Student: Which part of the target does the binder cover? The target is a transcriptional regulator of the HxlR family, from Pseudomonadota, and the sequence may be just one domain of it. The binder is a nanobody, and I'm counting residues straight along each chain rather than using an antibody scheme.
Target sequence: MRDLTVEPRVYGNDCDGCEGPETTDILRFQRTIRAITGKWKIEIVCTLIQGPTRFGALRRTLPGVTKHMLTEQLRDLEANGIVIRKAYPELPQRVEYELSQAGIDLLPTFRAMLEWSRKYDGLLVAR
Starting binder sequence: QVQLQESGGGLVQPGGSLRLSCAASGTDIALDFMGWYRQAPGKERELVASIILLDILNYAESVEGRFTISRDNVKNTLYLQMNSLKPEDTAMYYCRDLFYQSWGQGTQVTVSS

Co-folded model of the target and the binder:
């Protein structure tokens, strides 16, 4: 293509030469993967599937997690809209975490990955 | 599509025992996160017990030590063994597949003298 005419765009996502939905879908997929990968994030999400859970209960369910690490991972999941933090006005303050609707909508994807892992368990590692 | 069928509810005296069953079809519960919930009249549905991640078991504080969740992967069936039953345990009990957010129809447990 030798035509160099490019129409300008006037909204905040201006992108000369941006590819269509295929490029956008790749970036969405990468963002989704990053939002749930990392130490403890899958374990936290899977624990919260049962319902609202206090920080101490999360910590007991996740052997080896430090308070600092759990706080940081929960903050990341909250910032990405996967987890909701609820604080109640009690003494001492009661804080619970739960999945957002976006977090709940990831559950079929986790199930599919688990099914895949079971199907190909012989390839991954003998114990 | 996932289908869940509860059974084993009934009338029992305080201190008695019941075992609830939840037969599942349309999924292999060996991979699924599963839970038992209950709803007393006029109250919200609440978690009773769950199996998540590689046999991590969780219990509501009110039933800990008295109830035991388990499953038989060959029969594709989830169980709730309920011992030392109290009138406060009277409720409709529901099986739930947590990955699919699917509910059974419920089985009534009534604890009364």

Tutor: Mostly a helical surface with two characters. One side is greasy: the target's Cys46, Ile49, Leu107, Phe110 and Leu114. The other carries charge, with Arg111 and Arg118 close to Glu115. Gln50 and Thr47 add polar groups, and Thr61 lies towards the edge. In the starting model, the binder's CDR3 residue Phe99 sits in the greasy part, CDR1 faces the arginines, and CDR2 reaches over Thr47, Gln50 and Thr61. Both the structures and the verdicts on binding are computed, with no experiment behind them, so whether any of these designs really binds is unknown.

Student: And how are the rounds compared?

Tutor: Each is judged against the parent sequence, meaning the best design so far. A mutation is kept only if predicted binding improves; otherwise the next round goes back to the same parent.

Student: Round one is p.Ile56Arg, in CDR2. Ile56 rests against the target's Thr61. Real talk, is p.Ile56Arg bad news for binding?

Tutor: No, good news: predicted binding rises, and Arg56 joins the parent sequence. Its side chain now hydrogen-bonds to the backbone of Thr61, and nearby Ile52 gains contact with Gln50. Probably a long, polar side chain suits this edge better than a purely greasy one.

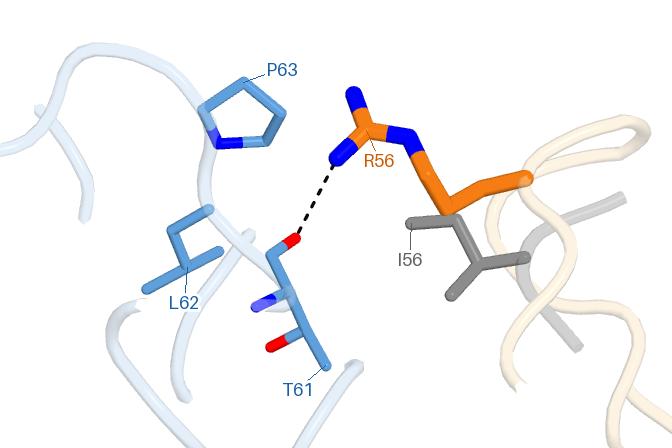
Close-up of p.Ile56Arg near the target's Thr61, Leu62 and Pro63, with the old side chain in gray, the new one in orange and target residues in blue. Here and below, any dashes link polar atoms that lie close in one sampled model; the text goes by what most predictions agree on, which may be fewer bonds.

Student: Next is p.Thr27Asp, in CDR1. Thr27 hydrogen-bonds to the target's Arg111. How does p.Thr27Asp look for binding?

Tutor: Very poor; predicted binding deteriorates by a large margin. Asp27 has no lasting contact with the target. The binder's Asp28 picks up a salt bridge with Arg111, but Leu31 loses Arg118, Phe99 loses Ile49 and Gln101 loses Leu107. One possible reason is that a third acid beside Asp28 and Asp32 crowds like charges together.

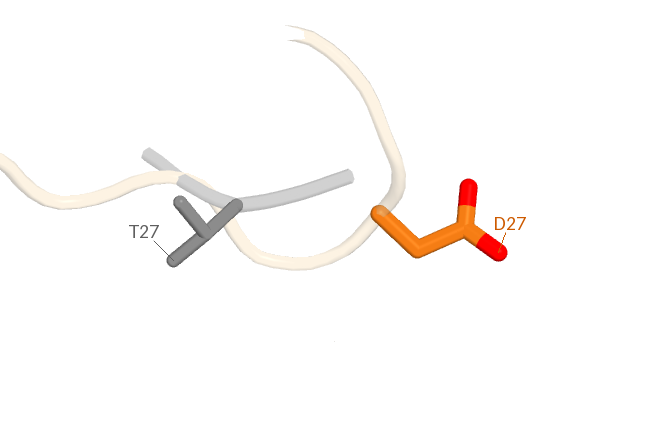
Close-up of p.Thr27Asp, with the old binder laid onto the new pose and no target residue close enough to be drawn.

Student: Now a pair in CDR1, p.Leu31Gln + p.Asp32Asn. Leu31 lies against the target's Arg111, Glu115 and Arg118, while Asp32 forms a salt bridge with Arg111. Say we engineered both into the binder. Gain, loss, or no real change in binding?

Tutor: Loss, by the prediction. Gln31 does hydrogen-bond to Arg118, through both backbone and side chain, but Asn32 makes no stable contact, and Thr27 loses its bond to Arg111. Asparagine has no charge to offer an arginine, which may matter here, though the pair can't tell us which mutation does the harm.

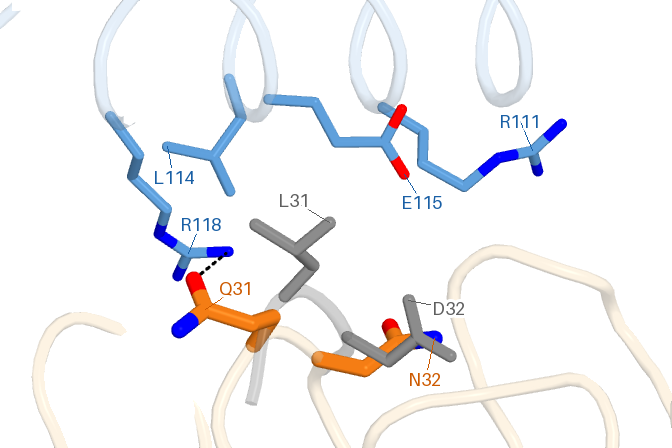
Close-up of p.Leu31Gln + p.Asp32Asn with the target's Arg111, Leu114, Glu115 and Arg118.

Student: Back to CDR2 for p.Ile52Leu. Ile52 sits against the target's Gln50. I'd be very thankful if you could tell me whether this variant loses or gains affinity relative to the parent sequence.

Tutor: Neither gain nor loss is predicted, so Ile52 stays. Leu52 only brushes Cys46, Ile49 and Gln50, and neighboring Leu53 loses Cys46. The two side chains are equally greasy and the same size, which fits a small effect.

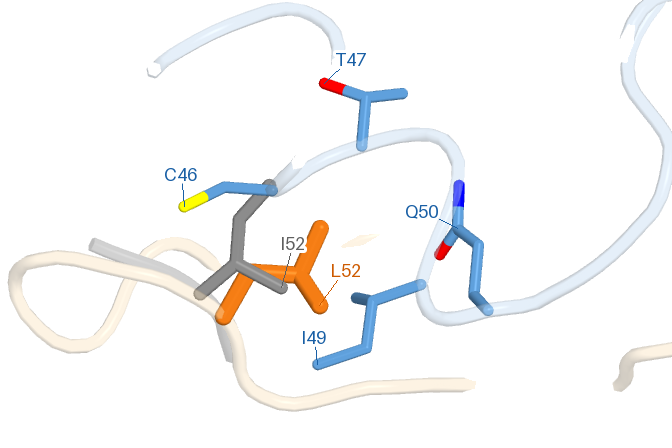
Close-up of p.Ile52Leu with the target's Cys46, Thr47, Ile49 and Gln50.

Student: Then p.Asp28Ile, in CDR1. Asp28 only grazes the target's Arg111. Is binding better after p.Asp28Ile, or not?

Tutor: Not. It's predicted to be far worse. Ile28 finds no firm contact, and the disturbance spreads: Thr27 loses its hydrogen bond to Arg111, and Asp32 swaps its salt bridge from Arg111 to Arg118. Replacing an acid near an arginine with a greasy residue removes a favorable charge, which may be part of the cost.

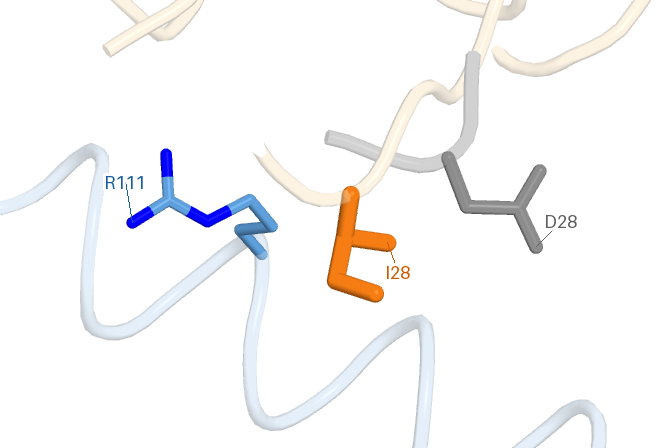
Close-up of p.Asp28Ile with the target's Arg111.

Student: So a light contact can still matter. Next, p.Leu31Ser on its own. Leu31 touches the target's Arg111, Glu115 and Arg118. Real talk, is p.Leu31Ser bad news for binding?

Tutor: No, it's neutral news in the prediction. Ser31 keeps Glu115 and hydrogen-bonds to Arg118 through its backbone. Phe33 gains Leu114, while Tyr100 loses its hydrogen bond to Arg111. The small polar side chain is probably tolerated because the surroundings are themselves polar.

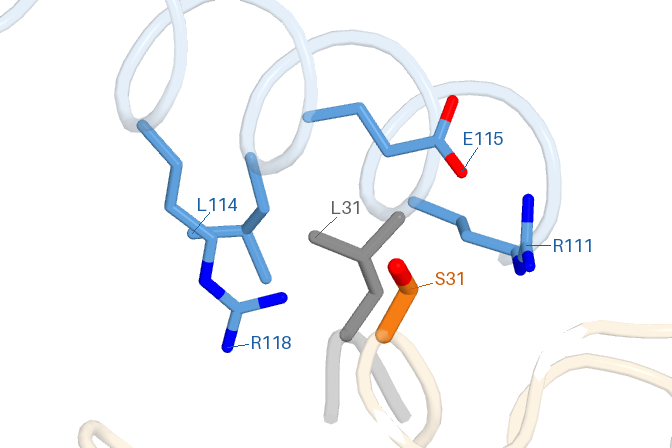
Close-up of p.Leu31Ser with the target's Arg111, Leu114, Glu115 and Arg118.

Student: Two CDR2 mutations together now, p.Ile52Gln + p.Asn58Ile. Ile52 rests on the target's Gln50, and Asn58 hydrogen-bonds to that same residue. How does the pair look for binding?

Tutor: Poor; binding is predicted to deteriorate. The roles swap: Gln52 now hydrogen-bonds to Gln50, and Ile58 merely rests against it. Phe99 also loses Phe110. Isoleucine can't replace the hydrogen bond that Asn58's side chain made, but with two mutations at once the blame can't be assigned.

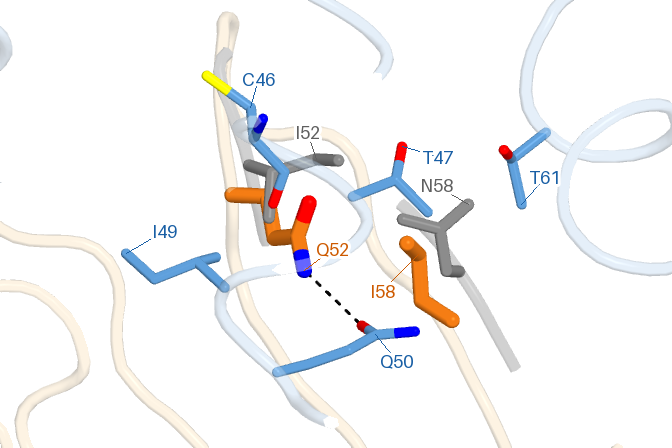
Close-up of p.Ile52Gln + p.Asn58Ile with the target's Cys46, Thr47, Ile49, Gln50 and Thr61.

Student: Position 31 again, this time p.Leu31Asp. The leucine's neighbors are still the target's Arg111, Glu115 and Arg118. Say we engineered p.Leu31Asp into the binder. Gain, loss, or no real change in binding?

Tutor: No real change is predicted. Asp31 forms a salt bridge with Arg118 and also bonds to it through its backbone, but the leucine's contacts with Arg111 and Glu115 go. A new charge pair may simply offset the lost greasy contact.

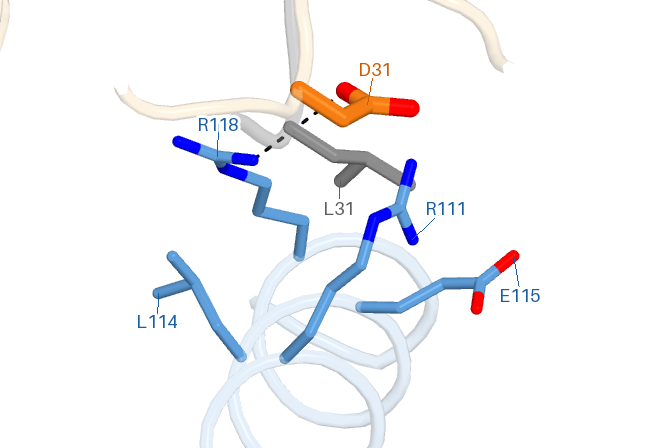
Close-up of p.Leu31Asp with the target's Arg111, Leu114, Glu115 and Arg118.

Student: Another CDR1 pair: p.Asp28Leu + p.Asp32Glu. Asp28 grazes the target's Arg111, and Asp32 holds it in a salt bridge. I'd be very thankful if you could tell me whether this variant loses or gains affinity relative to the parent sequence.

Tutor: It loses affinity, and the predicted drop is large. Glu32 pairs with Arg118 instead of Arg111, Leu28 barely reaches Glu115, and Thr27's hydrogen bond to Arg111 is gone. Glutamate keeps the charge but is longer, so it may not settle in the same place. Leu28 could equally be responsible, since p.Asp28Ile alone was also far worse.

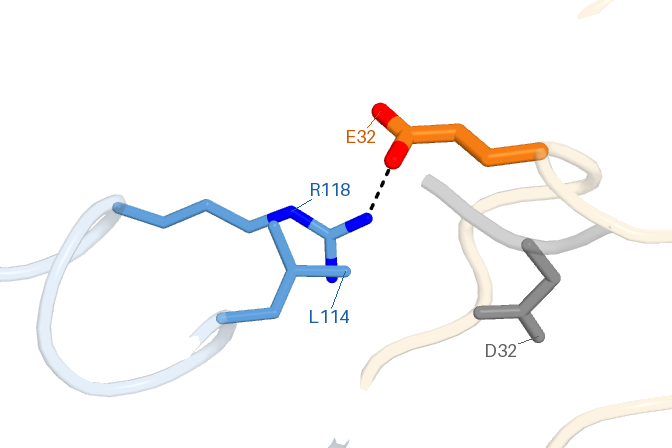
Close-up of p.Asp32Glu from the paired variant, with the old binder laid onto the new pose and the target's Leu114 and Arg118 drawn.

Student: On to CDR3 with p.Leu98Ile. Leu98 sits against the target's Ile49 and Gln50. Is binding better after p.Leu98Ile, or not?

Tutor: Not. It's worse, by the prediction. Ile98 touches the same two residues, and the only recorded loss is Phe99's contact with Ile49. The side chains match in size and greasiness, so the contacts explain little. Perhaps the branching next to the backbone shifts the neighbor.

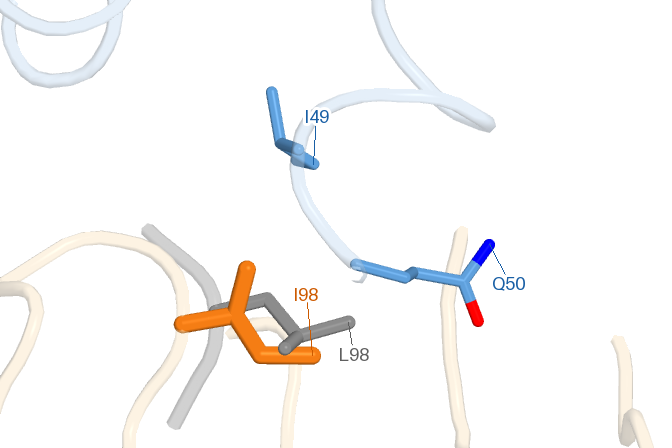
Close-up of p.Leu98Ile with the target's Ile49 and Gln50.

Student: Same position, with company: p.Leu98Phe + p.Tyr100Val. Leu98 covers the target's Ile49 and Gln50, and Tyr100 both hydrogen-bonds to Arg111 and lies against it. Real talk, is that bad news for binding?

Tutor: Yes, predicted binding suffers. Phe98 keeps both of leucine's contacts, but Val100 makes no firm one, and Phe99 loses Phe110. Valine has no polar group to hydrogen-bond with Arg111, though this round can't separate that loss from the bulkier Phe98.

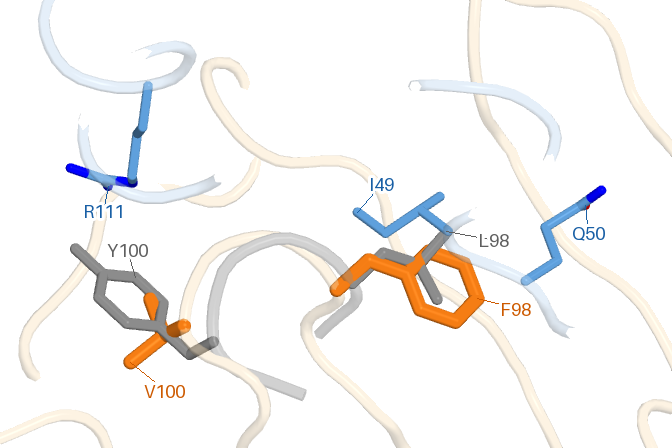
Close-up of p.Leu98Phe + p.Tyr100Val with the target's Ile49, Gln50 and Arg111.

Student: Next, p.Asp32Ser + p.Arg96Tyr. Asp32 has its salt bridge with the target's Arg111, and Arg96, in CDR3, lightly touches Ile49 and Gln50. How does that look for binding?

Tutor: Very poor; predicted binding deteriorates sharply. Ser32 only skims Arg111, Tyr96 makes no lasting contact, Phe99 loses Phe110 and Gln101 loses Leu107. Serine is neutral, so the salt bridge has to go. That is a likely contributor, but Tyr96 may add to the harm.

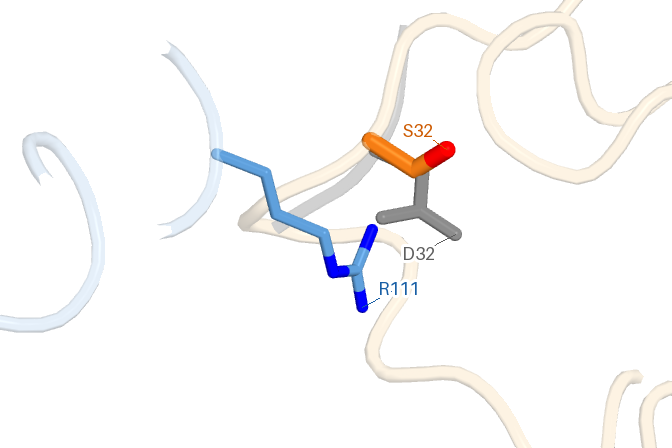
Close-up of p.Asp32Ser from the paired variant, with the target's Arg111.

Student: Now p.Ile52Leu + p.Arg56Phe in CDR2. Ile52 rests on the target's Gln50, and Arg56 hydrogen-bonds to the backbone of Thr61. Say we engineered both into the binder. Gain, loss, or no real change in binding?

Tutor: Loss is predicted. Leu52 moves onto Thr47, and Phe56 lies against Thr61 without the hydrogen bond. Since p.Ile52Leu alone was neutral in this same parent, suspicion falls on Phe56, which is aromatic and can't hydrogen-bond through its side chain.

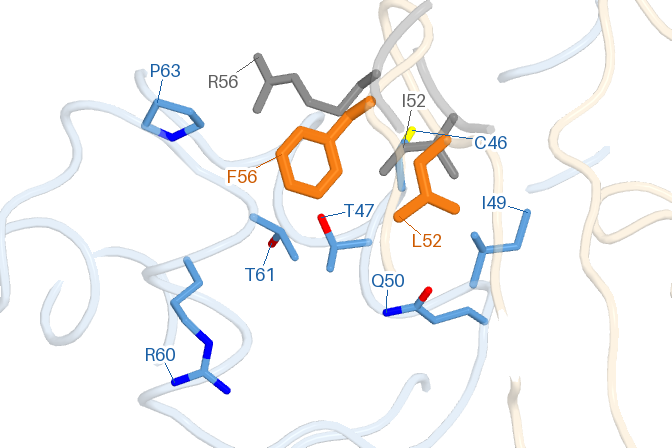
Close-up of p.Ile52Leu + p.Arg56Phe with the target's Cys46, Thr47, Ile49, Gln50, Arg60, Thr61 and Pro63.

Student: Then p.Phe99His, in CDR3. Phe99 touches the target's Ile49, Leu107, Phe110, Arg111 and Leu114. I'd be very thankful if you could tell me whether this variant loses or gains affinity relative to the parent sequence.

Tutor: It loses affinity, according to the prediction. His99 keeps only Leu107 and Arg111, and Arg56 loses its bond to Thr61's backbone. Histidine is smaller and more polar than phenylalanine, so it probably fills a greasy site less well.

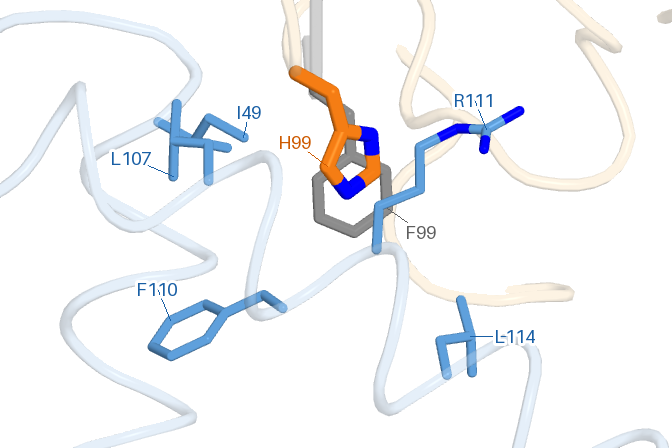
Close-up of p.Phe99His with the target's Ile49, Leu107, Phe110, Arg111 and Leu114.

Student: What about p.Asp55Asn in CDR2? Asp55 has no firm contact with the target. Is binding better after p.Asp55Asn, or not?

Tutor: Not better; it's predicted to be unchanged. Asn55 makes no firm contact either. Losing a charge there probably matters little because the side chain isn't engaged with the target.

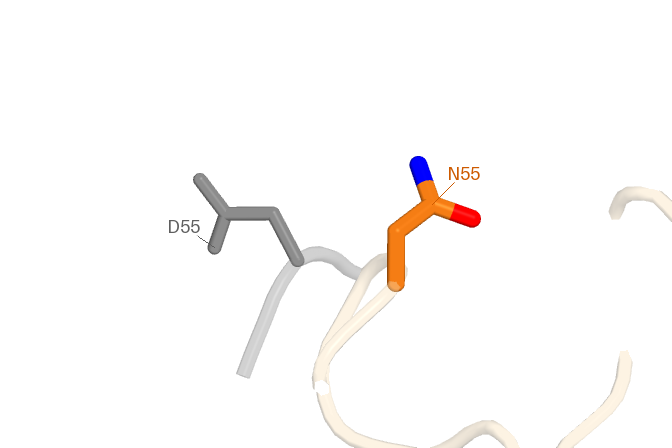
Close-up of p.Asp55Asn, with no target residue close enough to be drawn.

Student: One more at position 32: p.Asp32Pro, by itself. Asp32 is the salt-bridge partner of the target's Arg111. Real talk, is p.Asp32Pro bad news for binding?

Tutor: Yes, predicted binding suffers badly. Pro32 just grazes Leu114 and Arg118. Thr27 loses Arg111, Leu31 loses Arg118 and Ile52 loses Gln50. Arg56 gains Thr61 and Pro63, which doesn't make up for it. Proline has no charge for Arg111, and its rigid ring may also disturb the loop.

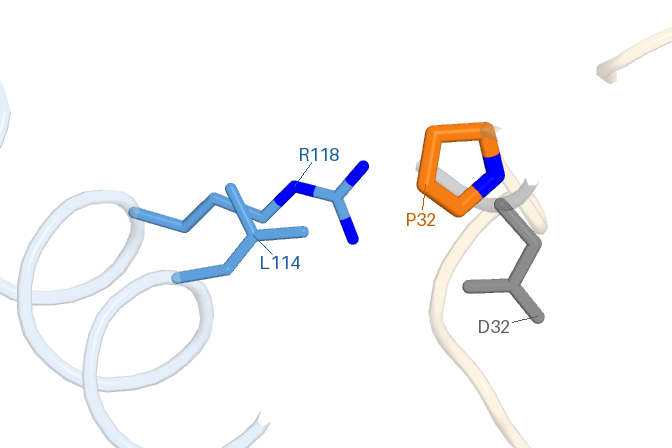
Close-up of p.Asp32Pro, with the old binder laid onto the new pose and the target's Leu114 and Arg118 drawn.

Student: Next is p.Phe33Leu + p.Leu54Gly. Phe33, in CDR1, sits against the target's Cys46 and Ile49. Leu54, in CDR2, touches Leu114 and Arg118. How does the pair look for binding?

Tutor: Promising: predicted binding improves, and both mutations enter the parent sequence. Leu33 keeps Cys46 and Ile49, whereas Gly54, with no side chain, gives up its contacts. The contacts don't explain the gain, and nothing here shows which mutation brings it.

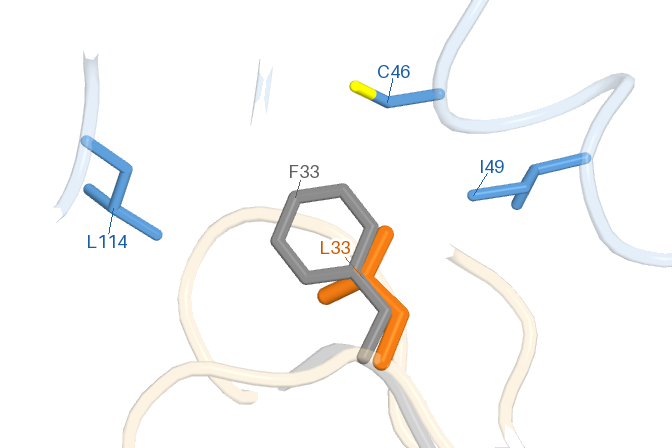
Close-up of p.Phe33Leu from the paired variant, with the target's Cys46, Ile49 and Leu114.

Student: With Leu33 and Gly54 in place, p.Ile52Leu comes up again. Ile52 now only skims the target's Gln50 and Thr61. Say we engineered it into this binder. Gain, loss, or no real change in binding?

Tutor: Gain, by the prediction, so Leu52 is carried forward. It now settles against both Thr47 and Gln50. The same mutation was neutral earlier, so its value seems to depend on its neighbors; the changes at 33 and 54 may let leucine sit better.

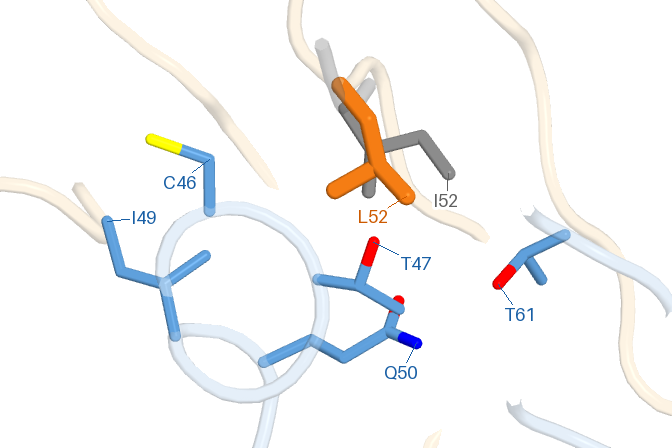
Close-up of p.Ile52Leu with the target's Cys46, Thr47, Ile49, Gln50 and Thr61.

Student: And p.Tyr100Ser, in CDR3? Tyr100 hydrogen-bonds to the target's Arg111 and lies against it. I'd be very thankful if you could tell me whether this variant loses or gains affinity relative to the parent sequence.

Tutor: Neither gain nor loss is predicted, so Tyr100 stays. Ser100 makes no firm contact, which should cost something on paper; the contacts don't explain why it doesn't.

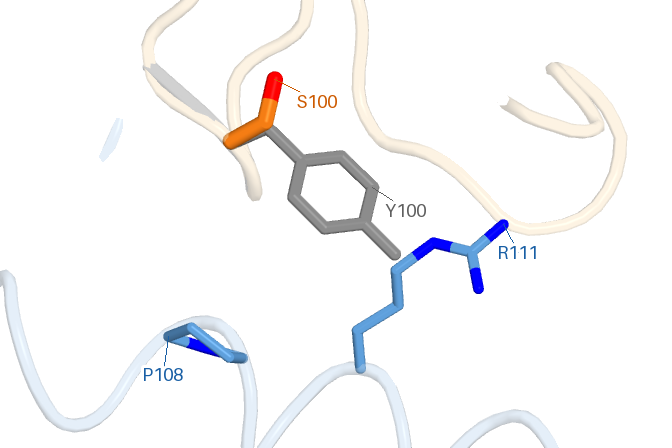
Close-up of p.Tyr100Ser with the target's Pro108 and Arg111.

Student: So where does that leave the best design?

Tutor: With four mutations: p.Phe33Leu + p.Ile52Leu + p.Leu54Gly + p.Ile56Arg. It is predicted to bind far better than the start, and its modelled interface is a confident one. In this final model Arg56 rests against the target's Pro63.
Final binder sequence: QVQLQESGGGLVQPGGSLRLSCAASGTDIALDLMGWYRQAPGKERELVASILLGDRLNYAESVEGRFTISRDNVKNTLYLQMNSLKPEDTAMYYCRDLFYQSWGQGTQVTVSS

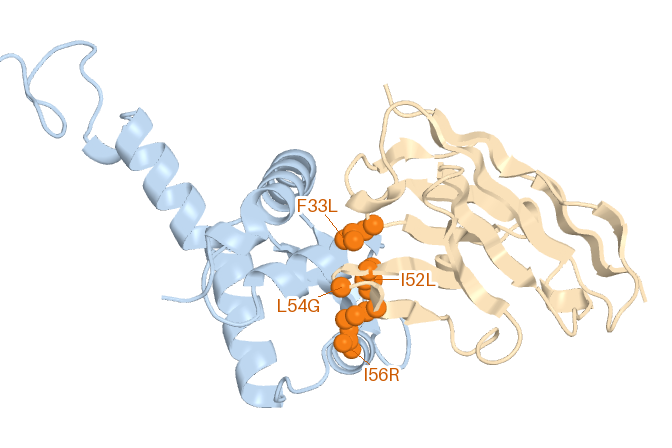
The whole final complex, with the target in pale blue, the binder in pale orange and the side chains that differ from the start as orange spheres.

Student: What does this target want from a binder, then?

Tutor: The predictions favor an acid at 32, facing the target's Arg111. All four replacements there scored worse, though only proline was tested alone. Keep Asp28 and Thr27 too: Asp28 fared badly as isoleucine, and Thr27 fared badly even as an acid.

In CDR3, they favor a large, greasy aromatic at 99 for the pocket around Ile49, Leu107, Phe110 and Leu114, and leucine at 98, where even isoleucine costs something.

Student: And CDR2?

Tutor: A long, polar arginine at 56 looks better than isoleucine, and probably better than phenylalanine. Leucine at 52 helps once Leu33 and Gly54 are present. Asn58 is worth keeping for its hydrogen bond to Gln50, though its only replacement came with a second mutation.

Student: Where is there freedom?

Tutor: At 31, where serine and aspartate each match leucine, at 55, and apparently at 100, where serine is tolerated. What to avoid is stripping the negative charge from CDR1, putting a polar residue at 99, or judging a mutation by its contact count alone: Gly54 arrived with a gain while touching nothing.